Review of antibody Fv variants against a SnoaL-like protein

The target was a SnoaL-like domain-containing protein from Geodermatophilaceae.

Target sequence: MHSMTERFTDALHRIDSDRDVQPMVDLTGDDAELVKLDEHHQTTGKDGAKTFWEDYRNVFGDLETTFTHSVVGEDSAALEWTSTGTLRSGKPFRYRGVTVIEGDEDRLTGVRTYYDSAAFLQERAGTA

Starting Fv, with heavy and light chains each numbered sequentially: VH: QVQLVQSGAEVKKPGASVKVSCKGSGYNFAIYFMHWVRQAPGQRLEWIGEIYPKKGFIKYNQKFKGRVTLTVDISASTAYMELSSLRSEDTAVYYCARGGYYGEFDIWGQGTLVTVSS VL: DVVMTQSPLSLPVTPGEPASISCRSSQSVLFFFNLPQLNWYLQKPGQSPQLLIYGASNRESGVPDRFSGSGSGTDFTLKISRVEAEDVGVYYCMQGQKAPLTFGQGTKVEIK

Predicted structure:
């Protein structure tokens, strides 16, 4: 998982900086399951990964993610991160989370993302 | 006061190009997505595309890809939409609109009528 | 493309009476935390569209409280508790989640 972890973080930086999801889709297996904080955003396979990461990136104008700590196992890794930038409304944001990835050096088979959602639930309340 | 003010009406012949401007004021132009929408007479609103001025990120409705170009001039707080190879079907009112968090368009320009006729 | 379908397409109303407009999406327009990217606009005759409701249920600033929005997933409703003469025009729903962003056909509200 060490090589896959580096490829995952590189692919995520491409999404953040360029809005280019294809490197991440290329890493993702046809059998992969991708889940956000709640189960309503479950997707599968390469088509599911494209949707998952496009929906992720579509939240933001500017976006930069820093990976601050990782725990890398045989077939999974947990990646702590902080993200900063602007929401599509121009509001600045900063939030933290953990992404669990599963798979092997050939492909990702799982992505689960956990994060502090408060910044996204109150966006318009702060602007009104 | 947040405002979007568009350039005036245009009359064009088929095969020509048109470039509509949209000047934003009262907000930080660079960090809000700008959208373009059109409405042909008696028809529903139709999304053309979006641009993020600071980074130049663009999405086009595939219906217009190859004929539409979105650009910005950040120093002038102005967005531009250029539509080439005009046809009579492109006769419409063209709007710019500022995008928000829910994908909503909270501020709209006054509209620019583009008429394409022989 | 996500298809947005409004019903009815024409809605003659008597002032003081309630009105209700339905909007259905061909796929879910839910966003983070089940926040729907579903927005409602009113286009009065000769004017640009105006935002009424964002995120399915939140009124834009300056919109009278007789307007309310509800729904989730694929089924959404705009309600006007008591229609006034100034409410005439064409109402559009729009999904803001998936490019191309798409609008419903419009519902023409007019006084009968």
């Amino acid at each position: 998982m060490h090589s896959m972890t580096e490829r995952f973080t590189d692919a995520l930086h491409r999404i953040d900086s360029d809005r280019d999801v294809q490197p991440m889709v290329d890493l993702t297996g046809d059998d992969a399951e991708l889940v956000k904080l709640d189960e309503h955003h479950q997707t599968t396979g390469k088509d599911g990964a494209k949707t998952f990461w496009e929906d992720y990136r579509n939240v933001f104008g500017d976006l930069e993610t820093t990976f601050t700590h990782s725990v890398v196992g045989e077939d999974s890794a947990a990646l702590e991160w902080t993200s900063t930038g602007t929401l599509r409304s121009g509001k600045p944001f900063r939030y933290r989370g953990v992404t669990v990835i599963e798979g092997d050096e050939d492909r990702l088979t799982g992505v689960r993302t956990y994060y502090d959602s408060a910044a996204f639930l109150q966006e318009r309340a702060g602007t009104a | 006061q947040v405002q979007l003010v568009q350039s005036g009406a245009e009359v064009k012949k088929p095969g020509a190009s048109v470039k509509v401007s949209c000047k934003g004021s009262g907000y930080n132009f660079a960090i809000y997505f700008m959208h373009w929408v059109r409405q042909a007479p008696g028809q529903r609103l139709e999304w053309i595309g979006e641009i993020y001025p600071k980074k130049g990120f663009i999405k086009y409705n595939q219906k217009f890809k190859g004929r539409v170009t979105l650009t910005v001039d950040i120093s002038a707080s102005t967005a531009y939409m250029e539509l080439s190879s005009l046809r009579s079907e492109d006769t419409a009112v063209y709007y710019c609109a500022r995008g928000g968090y829910y994908g909503e368009f909270d501020i709209w320009g006054q509209g620019t009528l583009v008429t394409v006729s022989s | 493309d996500v298809v947005m379908t409004q019903s009815p397409l024409s809605l003659p109303v008597t002032p003081g009476e309630p009105a209700s407009i339905s909007c259905r999406s061909s796929q879910s327009v839910l966003f983070f935390f089940n926040l729907p990217q579903l927005n409602w606009y009113l286009q009065k005759p000769g004017q640009s569209p105006q935002l009424l409701i964002y995120g399915a249920s939140n009124r834009e600033s300056g919109v009278p409280d007789r307007f309310s929005g509800s729904g989730s997933g694929t089924d959404f409703t705009l309600k006007i508790s008591r229609v006034e003469a100034e409410d005439v025009g064409v109402y559009y729903c729009m999904q803001g989640q998936k490019a191309p962003l798409t609008f419903g056909q419009g519902t023409k509200v007019e006084i009968k």

All structures and binding changes were computed predictions, and none was measured in the lab.

Mutant 1. Light F32->A, in CDR-L1, was predicted to leave the binder holding the target about as tightly as the starting design. The phenylalanine had rested against target K36, V59 and F120, whereas alanine only grazed V59, and a backbone hydrogen bond between light F31 and target H41 disappeared. These contacts appeared dispensable. The starting design remained the current lead.

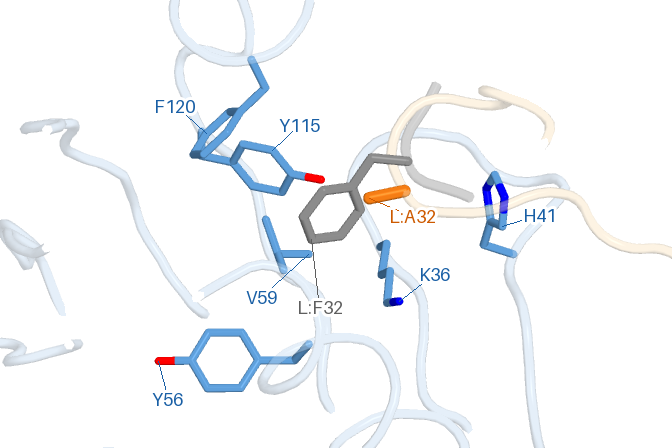
Light F32->A near target K36, V59 and F120, with the old side chain gray, the new one orange and target residues blue. Here and below, any dashes link polar atoms that lie close in one sampled model; some don't hold up in repeat predictions, and the text doesn't count them.

Mutant 2. For light G96->F, in CDR-L3, the prediction was far looser binding than the current lead's. The glycine had made no steady target contact, and the mutant could not be placed reliably, so contacts did not explain the loss. A bulky ring may have crowded neighboring loops or disturbed a backbone shape that needed glycine.

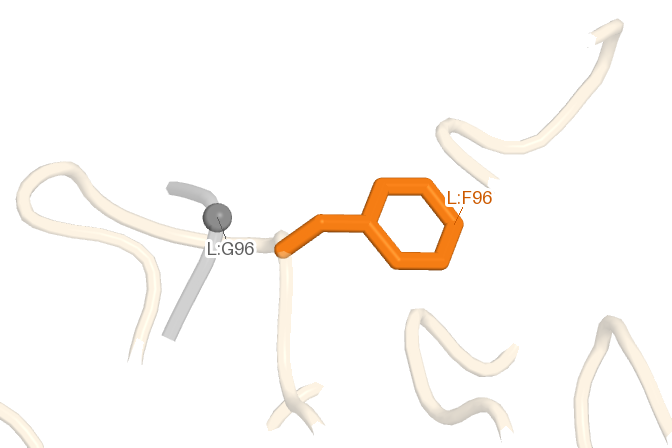
Light G96->F, with no target residue near enough to be drawn.

Mutant 3. With heavy Y52->N introduced in CDR-H2, predicted affinity fell sharply. The tyrosine had lain against target G61 and D62 and hydrogen-bonded to D62 and T86. No dependable binding arrangement emerged for the mutant. Asparagine can also form hydrogen bonds, but it probably lacked the reach and flat surface to replace the ring.

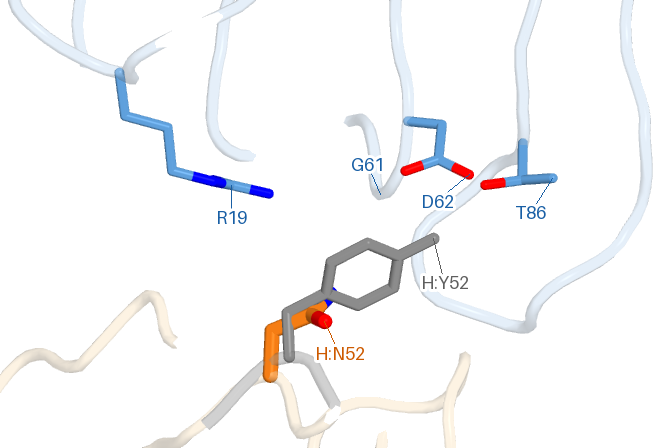
Heavy Y52->N beside target G61, D62 and T86.

Mutant 4. Heavy F57->L, in CDR-H2, was expected to leave the binder attached less tightly. Leucine kept the contacts with target D18 and R19 but lost S17, and light F31 lost its bond to target H41. The broader aromatic face likely covered this patch better than a branched side chain could.

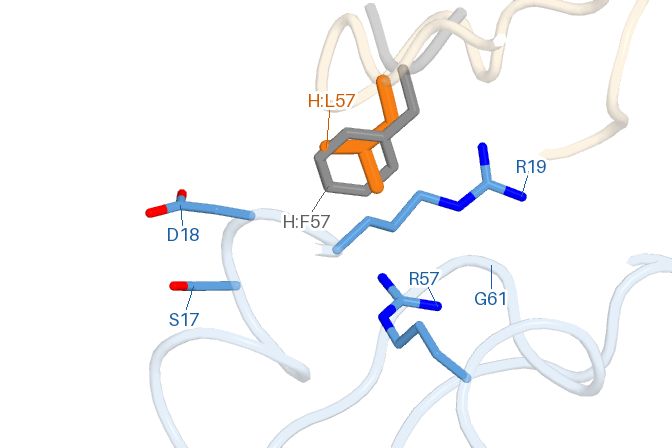
Heavy F57->L beside target S17, D18 and R19.

Mutant 5. For heavy Y32->K with heavy F33->L, both in CDR-H1, modelled binding was much weaker. Lysine preserved the hydrogen bond to the backbone of target S89 but gave up G90. Leucine held none of the phenylalanine's contacts with target R19, G61 and R88, and the salt bridge from heavy E50 to target R88 broke. New hydrogen bonds elsewhere, to target N58 and R88, evidently did not compensate. Neither substitution could be blamed alone.

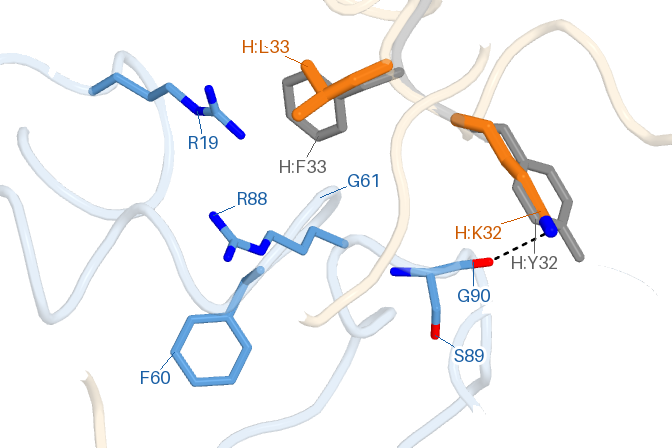
Heavy Y32->K and F33->L with target R19, G61, R88, S89 and G90.

Mutant 6. With heavy F33->H and heavy G100->R introduced, computed affinity dropped steeply. The CDR-H3 glycine had just brushed target R88 and S89, and the mutant's position on the target was uncertain. Arginine may have brought bulk and positive charge too near target R88, or the more polar histidine may have replaced phenylalanine poorly.

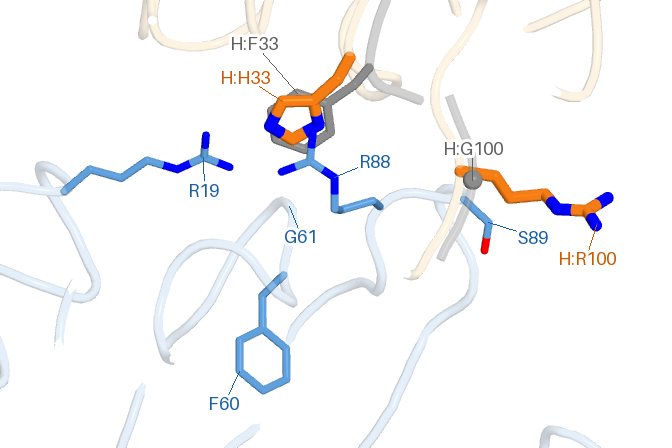
Heavy F33->H and G100->R with target R19, G61, R88 and S89.

Mutant 7. Light F33->L, in CDR-L1, left predicted binding about as tight as before. Leucine retained target S117 and F120 while releasing L37, Y115 and L121. Elsewhere, the loop lost contacts with target K36 and H41, and heavy K59 gained a hydrogen bond to target N58. A smaller hydrophobic residue seemed sufficient, but it was not carried forward.

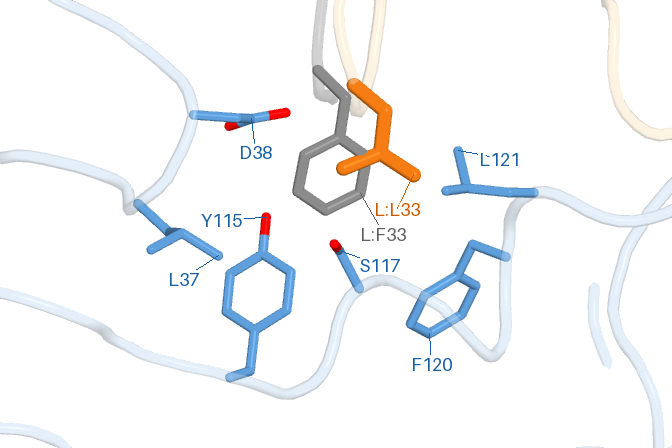
Light F33->L among target L37, Y115, S117, F120 and L121.

Mutant 8. For heavy F33->E alone, the prediction was much looser binding. Glutamate only skimmed target R19 and R88, despite their complementary charge. Heavy E50 lost its salt bridge to target R88, and heavy Y52 its hydrogen bonds to target T86 and the D62 backbone. Arginines can stack against aromatic rings, and such packing apparently mattered more here than an added negative charge.

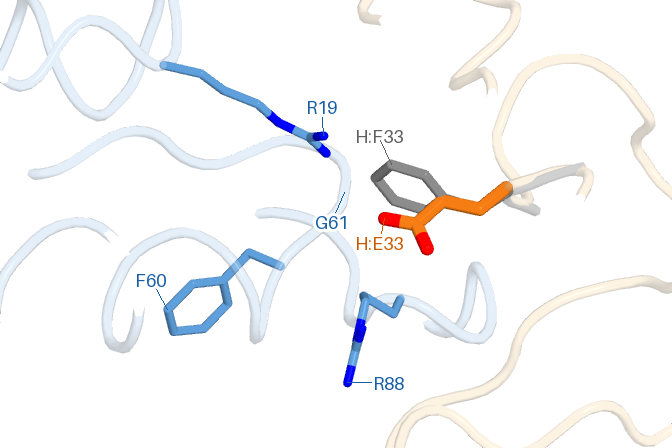
Heavy F33->E near target R19, G61 and R88.

Mutant 9. With heavy E104->Y introduced in CDR-H3, expected affinity fell a long way. The glutamate had formed a salt bridge with target R124, which neutral tyrosine could not reproduce. Lost charge pairing or added bulk was a plausible cause, although the mutant gave no trustworthy complex to inspect.

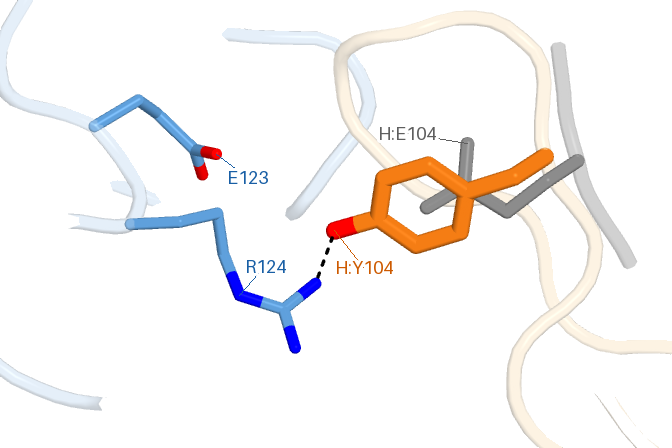
Heavy E104->Y beside target E123 and R124.

Mutant 10. Heavy Y101->D, in CDR-H3, was predicted to make the binder hold the target more tightly. Tyrosine had leaned on target L87, F120 and E123. Aspartate kept L87 and formed hydrogen bonds to target S89 and the backbones of R88 and S89. Heavy I31 and F33 gained backbone bonds to target G90 and R88, respectively, although heavy Y52 lost some of its hydrogen bonding. A short carboxylate probably suited the backbone amides and serine hydroxyl of this target loop. This mutant became the current lead.

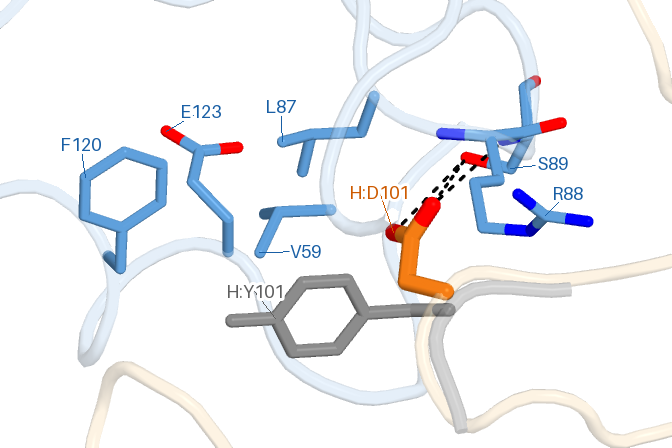
Heavy Y101->D with target L87, R88, S89, F120 and E123.

Mutant 11. For heavy F33->N on the new lead, modelled binding was far weaker. Asparagine barely reached target R88, losing both the ring's packing and the backbone hydrogen bond. The heavy E50 salt bridge to target R88 also went, suggesting that a small polar residue could not support that arginine.

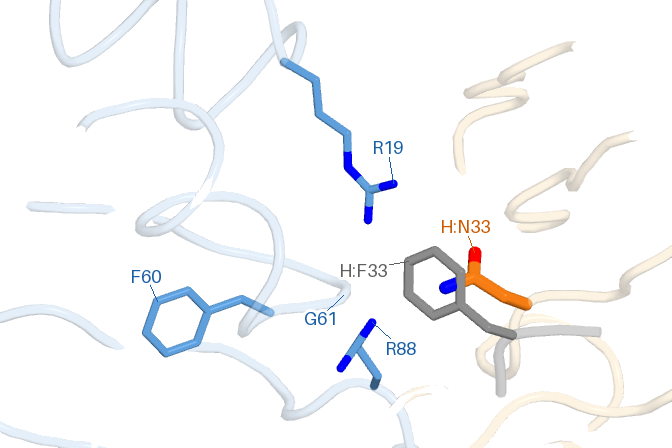
Heavy F33->N near target R19, G61 and R88.

Mutant 12. With heavy I31->S and heavy F33->V introduced, predicted affinity declined sharply. Both positions kept their backbone hydrogen bonds, but serine lost the packing against target G90, and valine reached target R88 without R19 or G61. Backbone bonding seemed insufficient without side-chain coverage, though each substitution's share was unresolved.

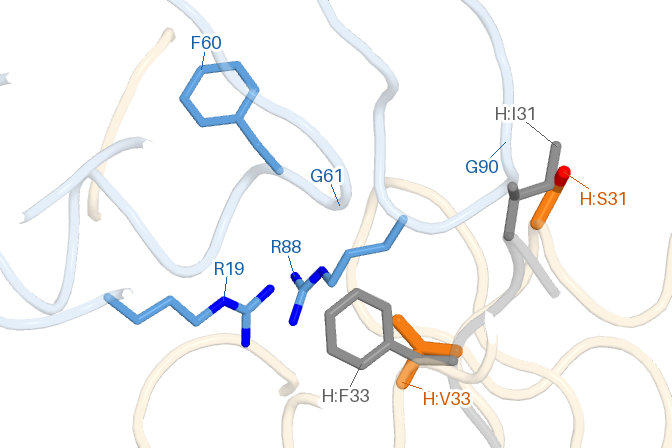
Heavy I31->S and F33->V with target R19, G61, R88 and G90.

Mutant 13. Heavy F33->M together with light F31->Y was expected to leave binding much less tight. Methionine, hydrophobic but flexible, kept only target R88. In CDR-L1, tyrosine exchanged contact with target V59 for D55 and gained a backbone hydrogen bond to target K36. The loss resembled those with other heavy F33 replacements, but a light-chain contribution could not be excluded.

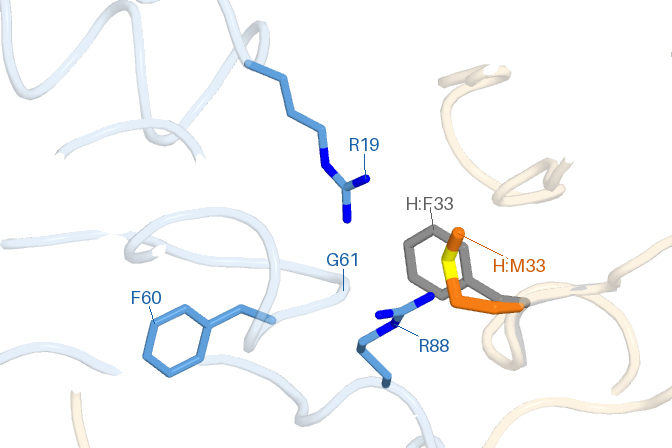
Heavy F33->M near target R19, G61 and R88.

Mutant 14. For heavy Y32->G, the prediction was tighter binding than the current lead's. Tyrosine had touched target S89 and hydrogen-bonded to its backbone, while glycine hardly met R88 or S89. Heavy I31 lost its backbone bond to target G90, and light F31 and N34 gained hydrogen bonds to target H41 and D38, respectively. The local contacts did not explain the gain, though removing the ring may have let the Fv settle differently. The substitution joined heavy Y101->D in the current lead.

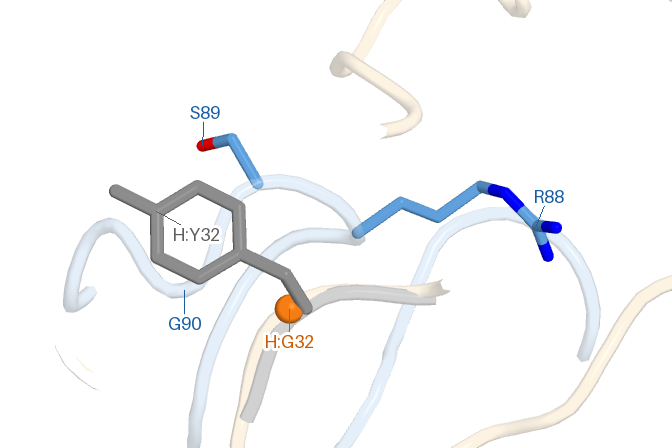
Heavy Y32->G beside target R88, S89 and G90.

Mutant 15. With light F31->N and light Q97->R introduced, computed affinity rose. In CDR-L3, glutamine had scarcely reached target D55, whereas the longer, positive arginine formed a salt bridge with it. Asparagine gave up the phenylalanine's packing on target D55, N58 and V59, and the position's backbone hydrogen bond moved from target H41 to K36. The charge pair plausibly helped, but neither substitution was tested alone. Both were kept.

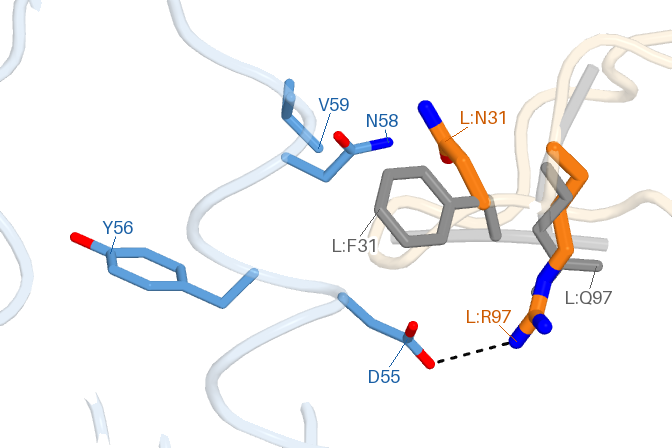
Light F31->N and Q97->R with target D55, N58 and V59.

The best design combined heavy Y32->G and Y101->D with light F31->N and Q97->R. It was predicted to bind far better than the start, with a confidently modelled interface.

Final sequence: VH: QVQLVQSGAEVKKPGASVKVSCKGSGYNFAIGFMHWVRQAPGQRLEWIGEIYPKKGFIKYNQKFKGRVTLTVDISASTAYMELSSLRSEDTAVYYCARGGDYGEFDIWGQGTLVTVSS VL: DVVMTQSPLSLPVTPGEPASISCRSSQSVLNFFNLPQLNWYLQKPGQSPQLLIYGASNRESGVPDRFSGSGSGTDFTLKISRVEAEDVGVYYCMQGRKAPLTFGQGTKVEIK

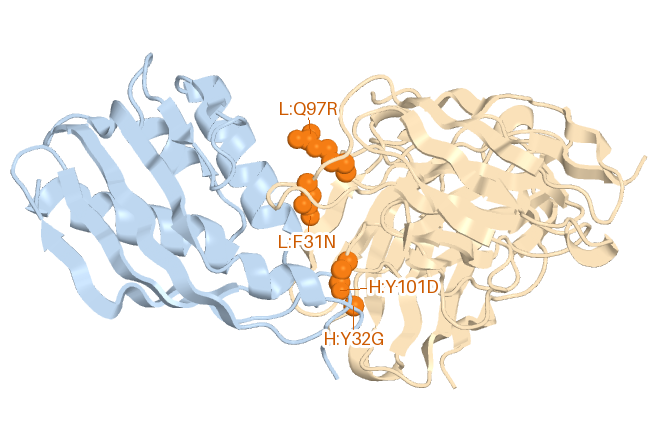
The whole final complex, with the target pale blue, the binder pale orange and side chains that differ from the start as orange spheres.

Overall, the predictions favored a close fit to the target's L87–G90 loop, with phenylalanine at heavy 33, aspartate at heavy 101, glycine at heavy 32, and heavy E50 paired with target R88. They also favored aromatic residues at heavy 52 and 57, glutamate at heavy 104 opposite target R124, and arginine at light 97 opposite target D55, accompanied by asparagine at light 31. Light 32 and 33 each tolerated a smaller hydrophobic residue in the starting design. The changes to avoid, on these predictions, were replacing heavy F33, shrinking the CDR-H2 aromatics, swapping the heavy 104 acid for a neutral ring, and adding bulk at light G96.